Student: The target is a gamma-glutamylcyclotransferase AIG2-like domain-containing protein from Cyanobacteriota.

Target sequence: MNLIKVFVYGTLKPGEINYHRYCAGKVVEEQPAIAYGQLYHLSRGYPGMILGDSQVQGFLLTFADSAIFDSLDQLEDYDPNRRPEDNEYNREQIEVYDKAGQSLGLAWVYFMTLGKVQNFQGIYINSGCWSSDIPI

Starting minibinder: SLSQQQKVEFLAYYAKGYALYILERGYPTQKVLFHFEYIKRLFDAQDFNEEQKALFRKEAKKVQDAIDLFQ

Predicted starting complex, target first:
Amino acid sequence: MNLIKVFVYGTLKPGEINYHRYCAGKVVEEQPAIAYGQLYHLSRGYPGMILGDSQVQGFLLTFADSAIFDSLDQLEDYDPNRRPEDNEYNREQIEVYDKAGQSLGLAWVYFMTLGKVQNFQGIYINSGCWSSDIPI
Amino acid sequence: SLSQQQKVEFLAYYAKGYALYILERGYPTQKVLFHFEYIKRLFDAQDFNEEQKALFRKEAKKVQDAIDLFQ
């Protein structure tokens, strides 16, 4: 069994708009988690995370197999055969932690480059916790 | 809380951004398509007046035209 662990910080979180289409019914385990990076709200209404040393609040989602990447990579516009600058997001594995600071092991995270964040007028999120800002 | 005018201006702002992004990138990404569907649902759920509806619909049409361009 090849379980796939994905740390989500944005629209794929439980309660956010992409969870139902992409995650519900496929997740075998989920829990709150923390990863280290820097989190930004983008002018297009969704977030981006870059590498960094600040706490980012999210969820660790566990999936039954790697087939989940077929849909998640499509959503995040990640193609491993394209230059990273040409992808909306790029996935990498990093260590993630529970709320007590204990390692939960490696998880895949969809990152942006700093250049992309800047091009989309990224606003840094001091709390490390993103939620949709649409006022309805 | 925001007024109905402020709400529709936010929705129109996001639609404008999606249209520009699709044209700049050369195709609609799946995330932009789904977020466009989402703001349309939010628009439909609000009780906007006709002038406010026209404001959003103008920008939403630009998004749909950009999507159709790359079909």
């Amino acid at each position: 069994m090849n379980l796939i662990k994905v740390f989500v910080y944005g629209t794929l979180k439980p309660g956010e708009i992409n969870y139902h289409r992409y995650c519900a019914g496929k997740v075998v385990e989920e829990q709150p988690a923390i990863a280290y990076g820097q989190l930004y709200h983008l002018s297009r209404g969704y977030p981006g995370m870059i590498l960094g040393d600040s706490q980012v609040q999210g969820f660790l989602l566990t999936f039954a197999d790697s087939a989940i990447f077929d849909s998640l990579d499509q959503l995040e516009d990640y193609d491993p055969n394209r230059r990273p600058e040409d992808n909306e997001y790029n996935r990498e594995q990093i260590e993630v932690y529970d709320k007590a600071g204990q390692s939960l092991g490696l998880a895949w995270v969809y990152f942006m480059t700093l250049g992309k964040v800047q091009n989309f007028q990224g606003i840094y999120i001091n709390s490390g916790c993103w939620s949709s800002d649409i006022p309805i | 809380s925001l007024s109905q005018q402020q709400k529709v201006e936010f929705l129109a702002y996001y639609a404008k951004g999606y249209a520009l992004y699709i044209l700049e990138r050369g195709y609609p990404t799946q995330k932009v398509l789904f977020h466009f569907e989402y703001i349309k649902r939010l628009f439909d759920a609000q009780d906007f007046n006709e002038e406010q509806k026209a404001l959003f619909r103008k920008e939403a049409k630009k998004v749909q035209d950009a999507i159709d361009l790359f079909q």

All structures and binding outcomes here are computed, not measured. What does the binder edit K31Y do?

Tutor: Predicted affinity falls sharply from the starting design, our reference. K31 forms a salt bridge with target E76, hydrogen-bonds to Y89 and lies against Y46 and L75. With tyrosine, no reliable pose emerges. The rigid ring may not fit where a flexible chain does.

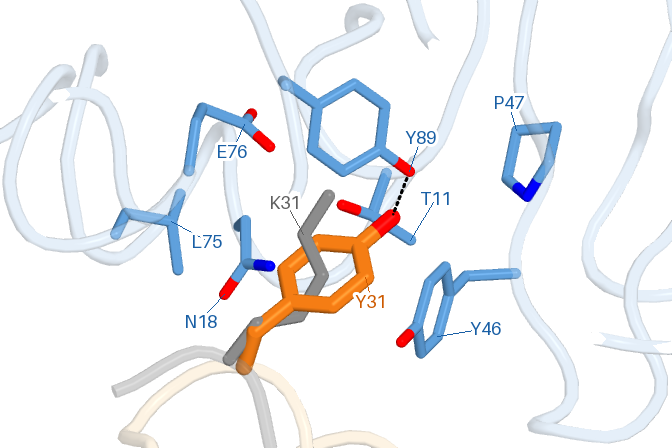
K31Y, with the old side chain in gray, the new in orange, and target residues including Y46, L75, E76 and Y89 in blue. Here and below, any dashes link polar atoms that lie close in one sampled model; the discussion ignores those that don't recur across predictions.

Student: What about Y27E with K31W?

Tutor: This variant comes out far behind in the prediction and cannot be placed with confidence. Glutamate replaces a tyrosine that hydrogen-bonds to target D77 and R82, and might repel D77. Tryptophan may crowd position 31. Either edit could be responsible.

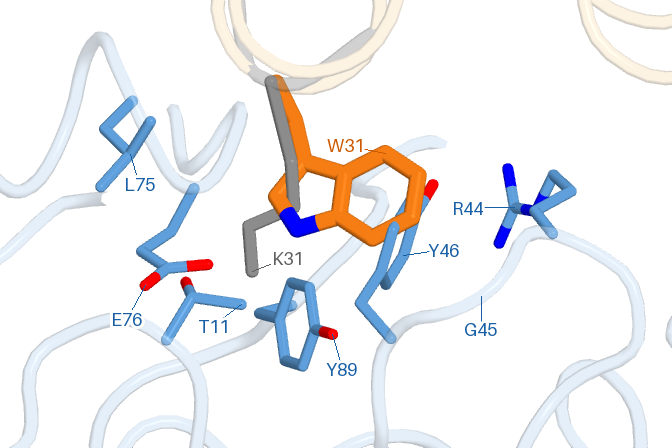
K31W, laid onto the reference pose, near target Y46, L75, E76 and Y89.

Student: And F10L?

Tutor: It is predicted to strengthen binding and becomes the reference. This first-helix position trades contact with target P135 for D133. Binder Y14 gains a hydrogen bond to target H41, and binder Y13 reaches target S43, so the smaller side chain may let the helix settle better.

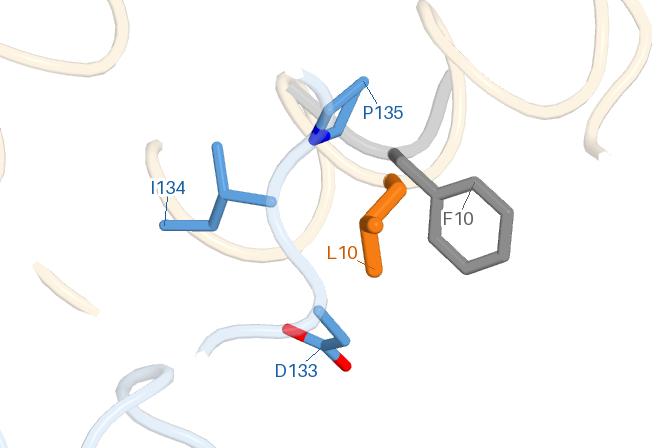
F10L beside target D133, I134 and P135.

Student: How does K7I fare?

Tutor: Predicted affinity rises, and the edit is kept. Lysine touches target P135, while isoleucine has no lasting partner. Neighbouring contacts shift around target I134 and I136, but they do not clearly explain the gain.

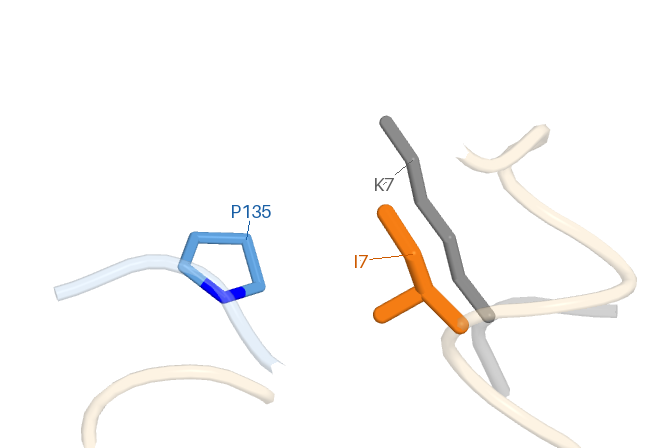
K7I near target P135.

Student: What happens with L10R and Y38R together?

Tutor: They are predicted to weaken binding greatly, leaving no dependable pose. In the reference, L10 rests on target D133 and I134, and Y38 on target I17, I134 and I136. Charged groups probably suit this isoleucine-rich surface poorly, though the two effects cannot be separated.

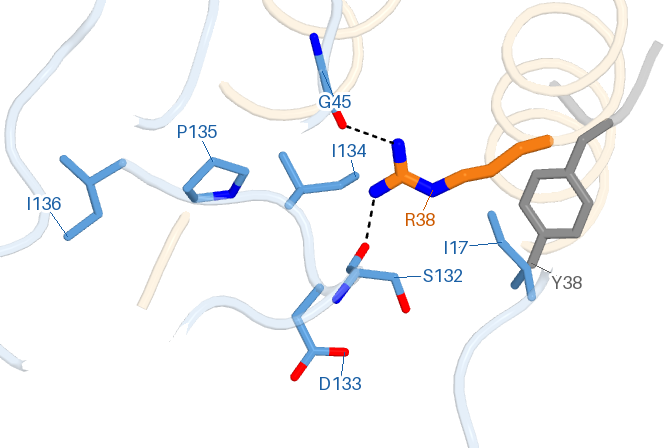
Y38R among target I17, I134, P135 and I136.

Student: Does R25K change anything?

Tutor: Predicted affinity holds about level, so the reference stands. Lysine preserves the salt bridge to target D77 and the hydrogen bond to the D86 backbone, and still sits near the target's positive R82 and K116. Either basic side chain appears to serve.

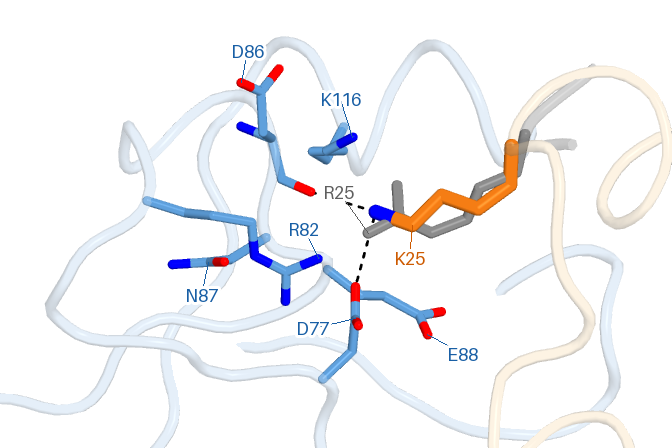
R25K with target D77, R82, D86 and K116.

Student: And Y14H?

Tutor: That variant lands far behind in the prediction. Tyrosine hydrogen-bonds to target H41 and D133 while lying along S43, R44 and G45. Histidine keeps the D133 bond and touches I134 but loses the rest, suggesting that it is too short to span this site.

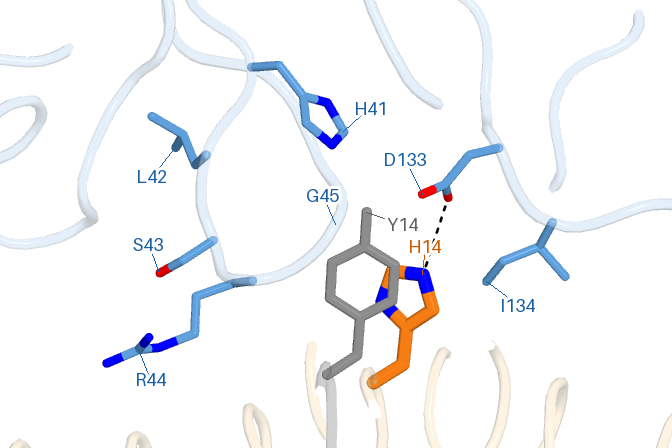
Y14H near target H41, R44, G45, D133 and I134.

Student: What of Y18M with Y38H?

Tutor: The pair comes out ahead in the prediction and forms the new reference. Methionine stays against target R44 without tyrosine's hydrogen bond to its backbone. In the second helix, histidine keeps target I17 but releases I134 through I136. Elsewhere, binder E24 meets target F120 and binder R25 meets target E88. Smaller side chains may improve the overall seating, but neither edit can take the credit alone.

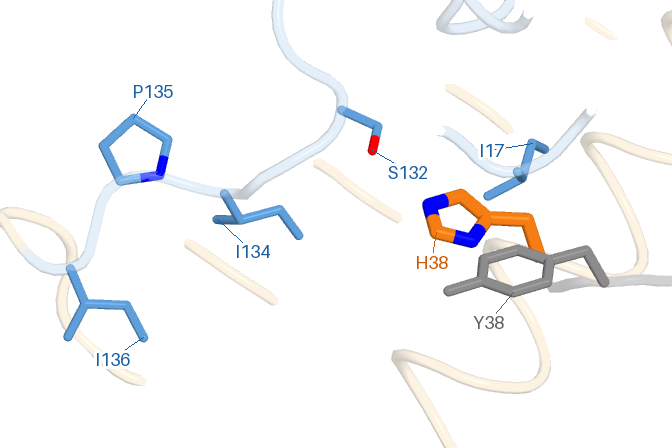
Y38H with target I17, I134, P135 and I136.

Student: What does M18Q do from there?

Tutor: Predicted binding is essentially unchanged, and methionine stays. Glutamine also lies against target R44 and restores the backbone hydrogen bond, which therefore seems to add little.

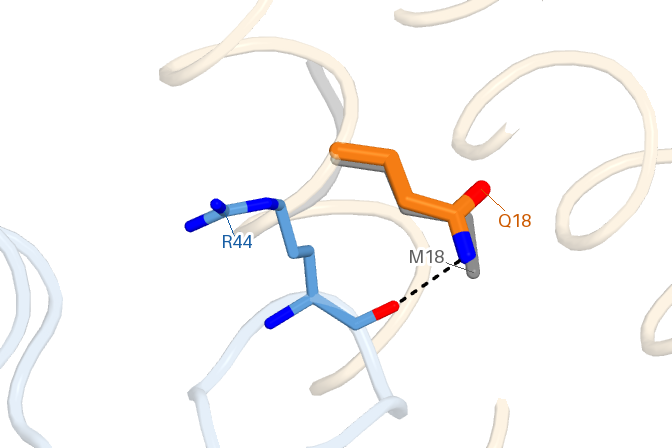
M18Q beside target R44.

Student: How about K31Q?

Tutor: It roughly ties in the prediction and is not adopted. Glutamine exchanges the salt bridge for hydrogen bonds to target T11, N18 and E76, while still touching Y46 and L75. Taken with the aromatic variants, this suggests that a slender polar chain matters more here than charge.

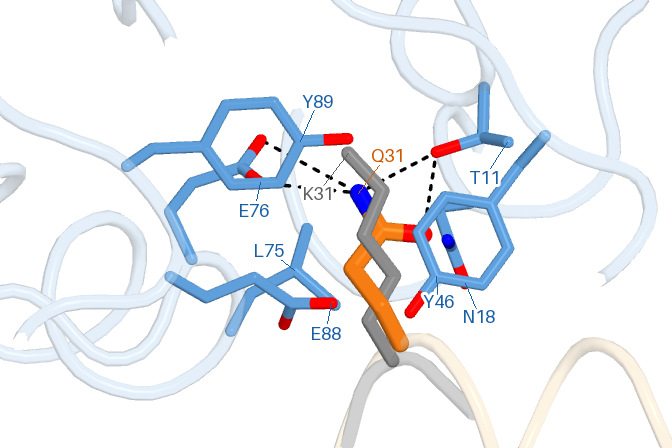
K31Q among target T11, N18, Y46, L75 and E76.

Student: And V32A?

Tutor: Predicted affinity falls. Valine leans on target Y46, which alanine only grazes, and a few contacts elsewhere disappear too. The branched side chain probably helps support the second helix against that ring.

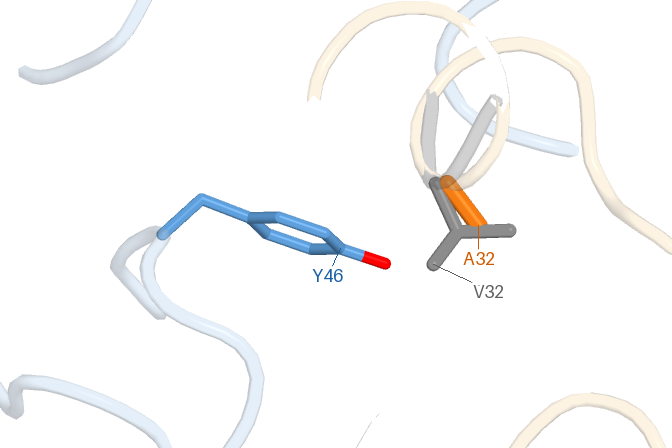
V32A next to target Y46.

Student: What if S1A, Y27F and H35M are combined?

Tutor: The prediction hardly moves, and the reference is retained. Binder position 1 has little contact either way. Phenylalanine gives up the hydrogen bonds to target D77 and R82. Methionine loses histidine's bond to the target G45 backbone but still covers I17 and Y46. Those bonds look dispensable, unless the edits offset one another.

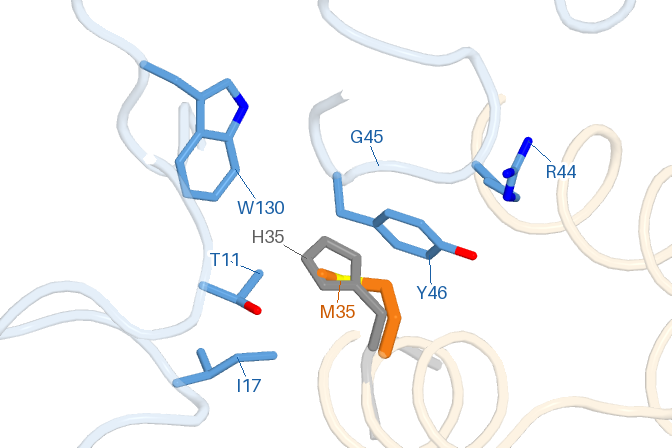
H35M near target I17, G45 and Y46.

Student: How does a variant with I7K, L20K and Y21F compare?

Tutor: It is predicted to strengthen binding, and all three edits enter the reference. Where leucine has no stable contact, K20 hydrogen-bonds to the side chain and backbone of target N119 and lies against F120. Binder F21 loses the hydroxyl's bond to target E88 but remains nestled among R44, E88 and F120. The restored K7 only brushes target I134. The new reach of K20 is a plausible cause, though no variant isolates it.

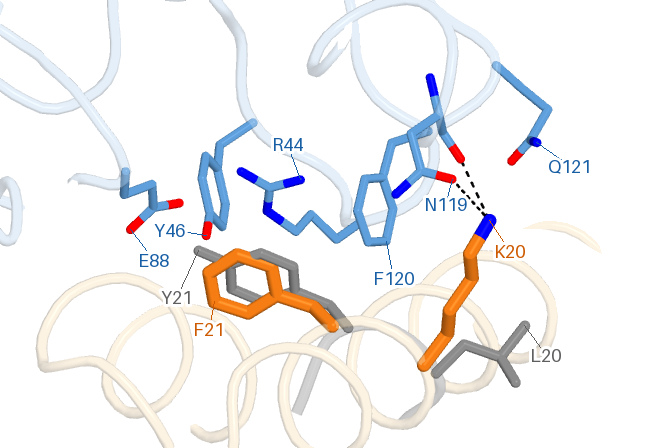
Y21F and L20K with target R44, E88, N119 and F120.

Student: What about G17Q with E24L?

Tutor: Predicted affinity falls steeply. Glycine lies close to target S43, R44 and F120, and glutamine adds contact with S43. Leucine drops glutamate's hydrogen bond to target N119, and binder K20 loses its bonds there too. Bulk at position 17 may push the helix away, or the polar loss at 24 may be the cost.

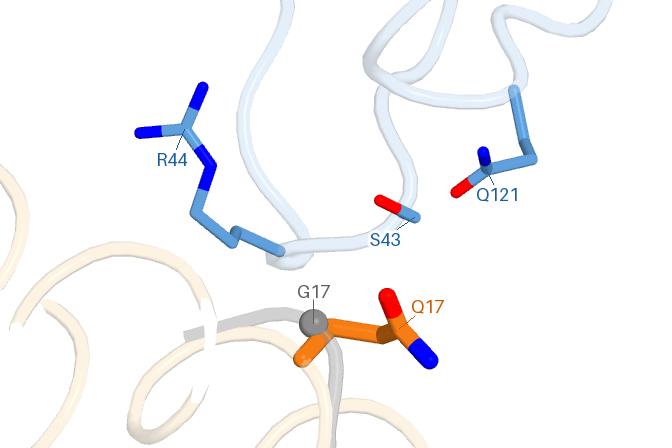
G17Q near target S43, R44 and Q121.

Student: And F21G with E24A?

Tutor: Together they are predicted to weaken binding severely. Without its ring, position 21 leaves target E88 and F120 and scarcely reaches R44. Binder positions 20 and 24 again lose their bonds to target N119. Both losses may contribute, and glycine can also destabilize a helix.

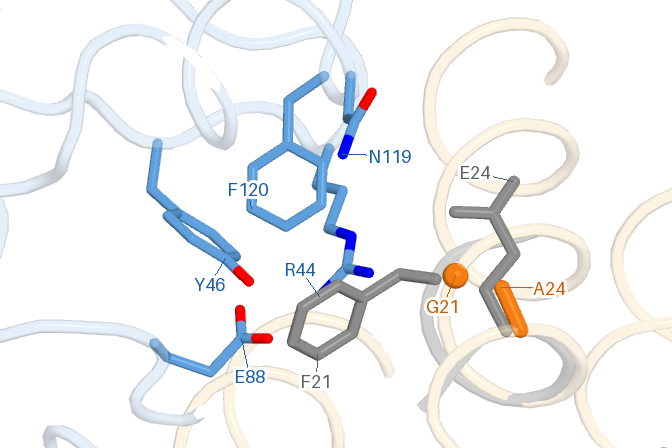
F21G and E24A with target R44, E88, N119 and F120.

Student: What comes of Y14T, F21Q and A45M?

Tutor: This combination comes out far behind in the prediction. Threonine touches target R44 but makes neither of tyrosine's bonds to H41 and D133. Glutamine retains target R44 and F120 but not E88, and methionine loses alanine's contact with target I136. The Y14H result makes position 14 a likely contributor, without clearing the others.

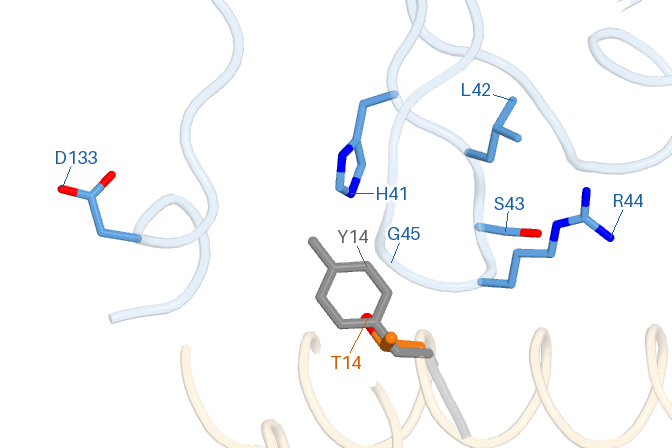
Y14T near target H41, R44, G45 and D133.

Student: And Y13Q?

Tutor: Predicted affinity stays about the same, so tyrosine remains. Its contact with target S43 mostly fades with glutamine, suggesting that this contact contributes little.

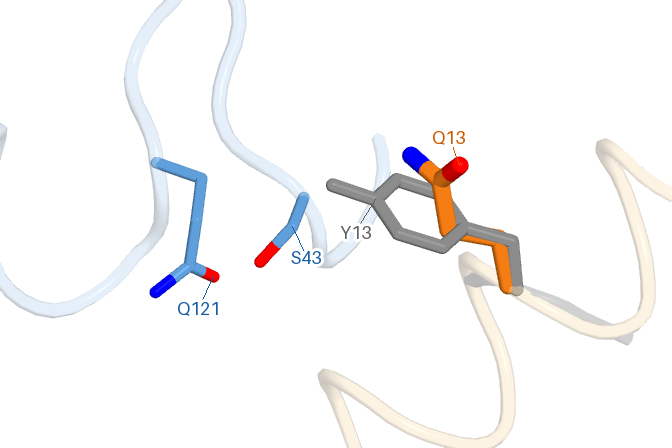
Y13Q beside target S43 and Q121.

Student: Which design is best overall?

Tutor: The reference carrying F10L, Y18M, L20K, Y21F and Y38H, with position 7 back at lysine. It comes out far ahead of the start in the prediction, with a confidently modelled interface.

Its sequence: SLSQQQKVELLAYYAKGMAKFILERGYPTQKVLFHFEHIKRLFDAQDFNEEQKALFRKEAKKVQDAIDLFQ

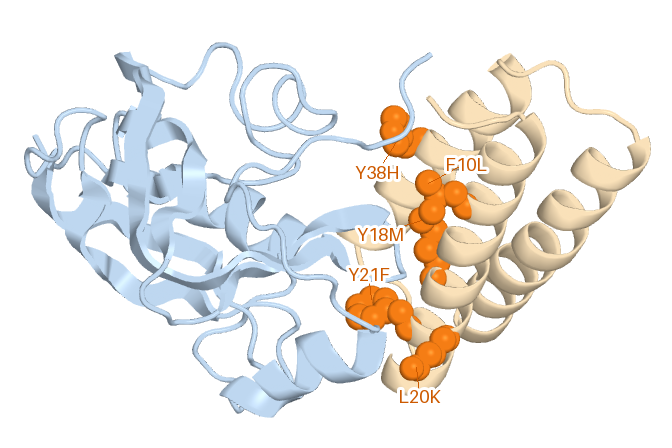
The whole final complex, with the target in pale blue, the binder in pale orange and side chains that differ from the start as orange spheres.

Student: What does this target want from a binder?

Tutor: Along the first helix, the predictions favor tyrosine at 14, bridging target H41 and D133, and leucine over phenylalanine at 10. Position 18 accepts methionine or glutamine against target R44, and 25 accepts either lysine or arginine facing target D77. On the less certain evidence of combined edits, they also favor an aromatic ring at 21 between target R44 and F120, glycine at 17, and long polar side chains at 20 and 24 reaching target N119.

Along the second helix, they favor a slim polar residue at 31 facing target E76, and valine over alanine at 32 against target Y46. Histidines at 35 and 38 cover target I17 in the best design, and methionine appears tolerable at 35.

The predictions argue against aromatic bulk at 31 and shorter side chains at 14. They also disfavor paired arginines at 10 and 38, and losing binder E24 while enlarging 17 or stripping 21. Several hydrogen bonds come and go with little predicted effect, so a side chain's fit seems a better guide than how many bonds it makes.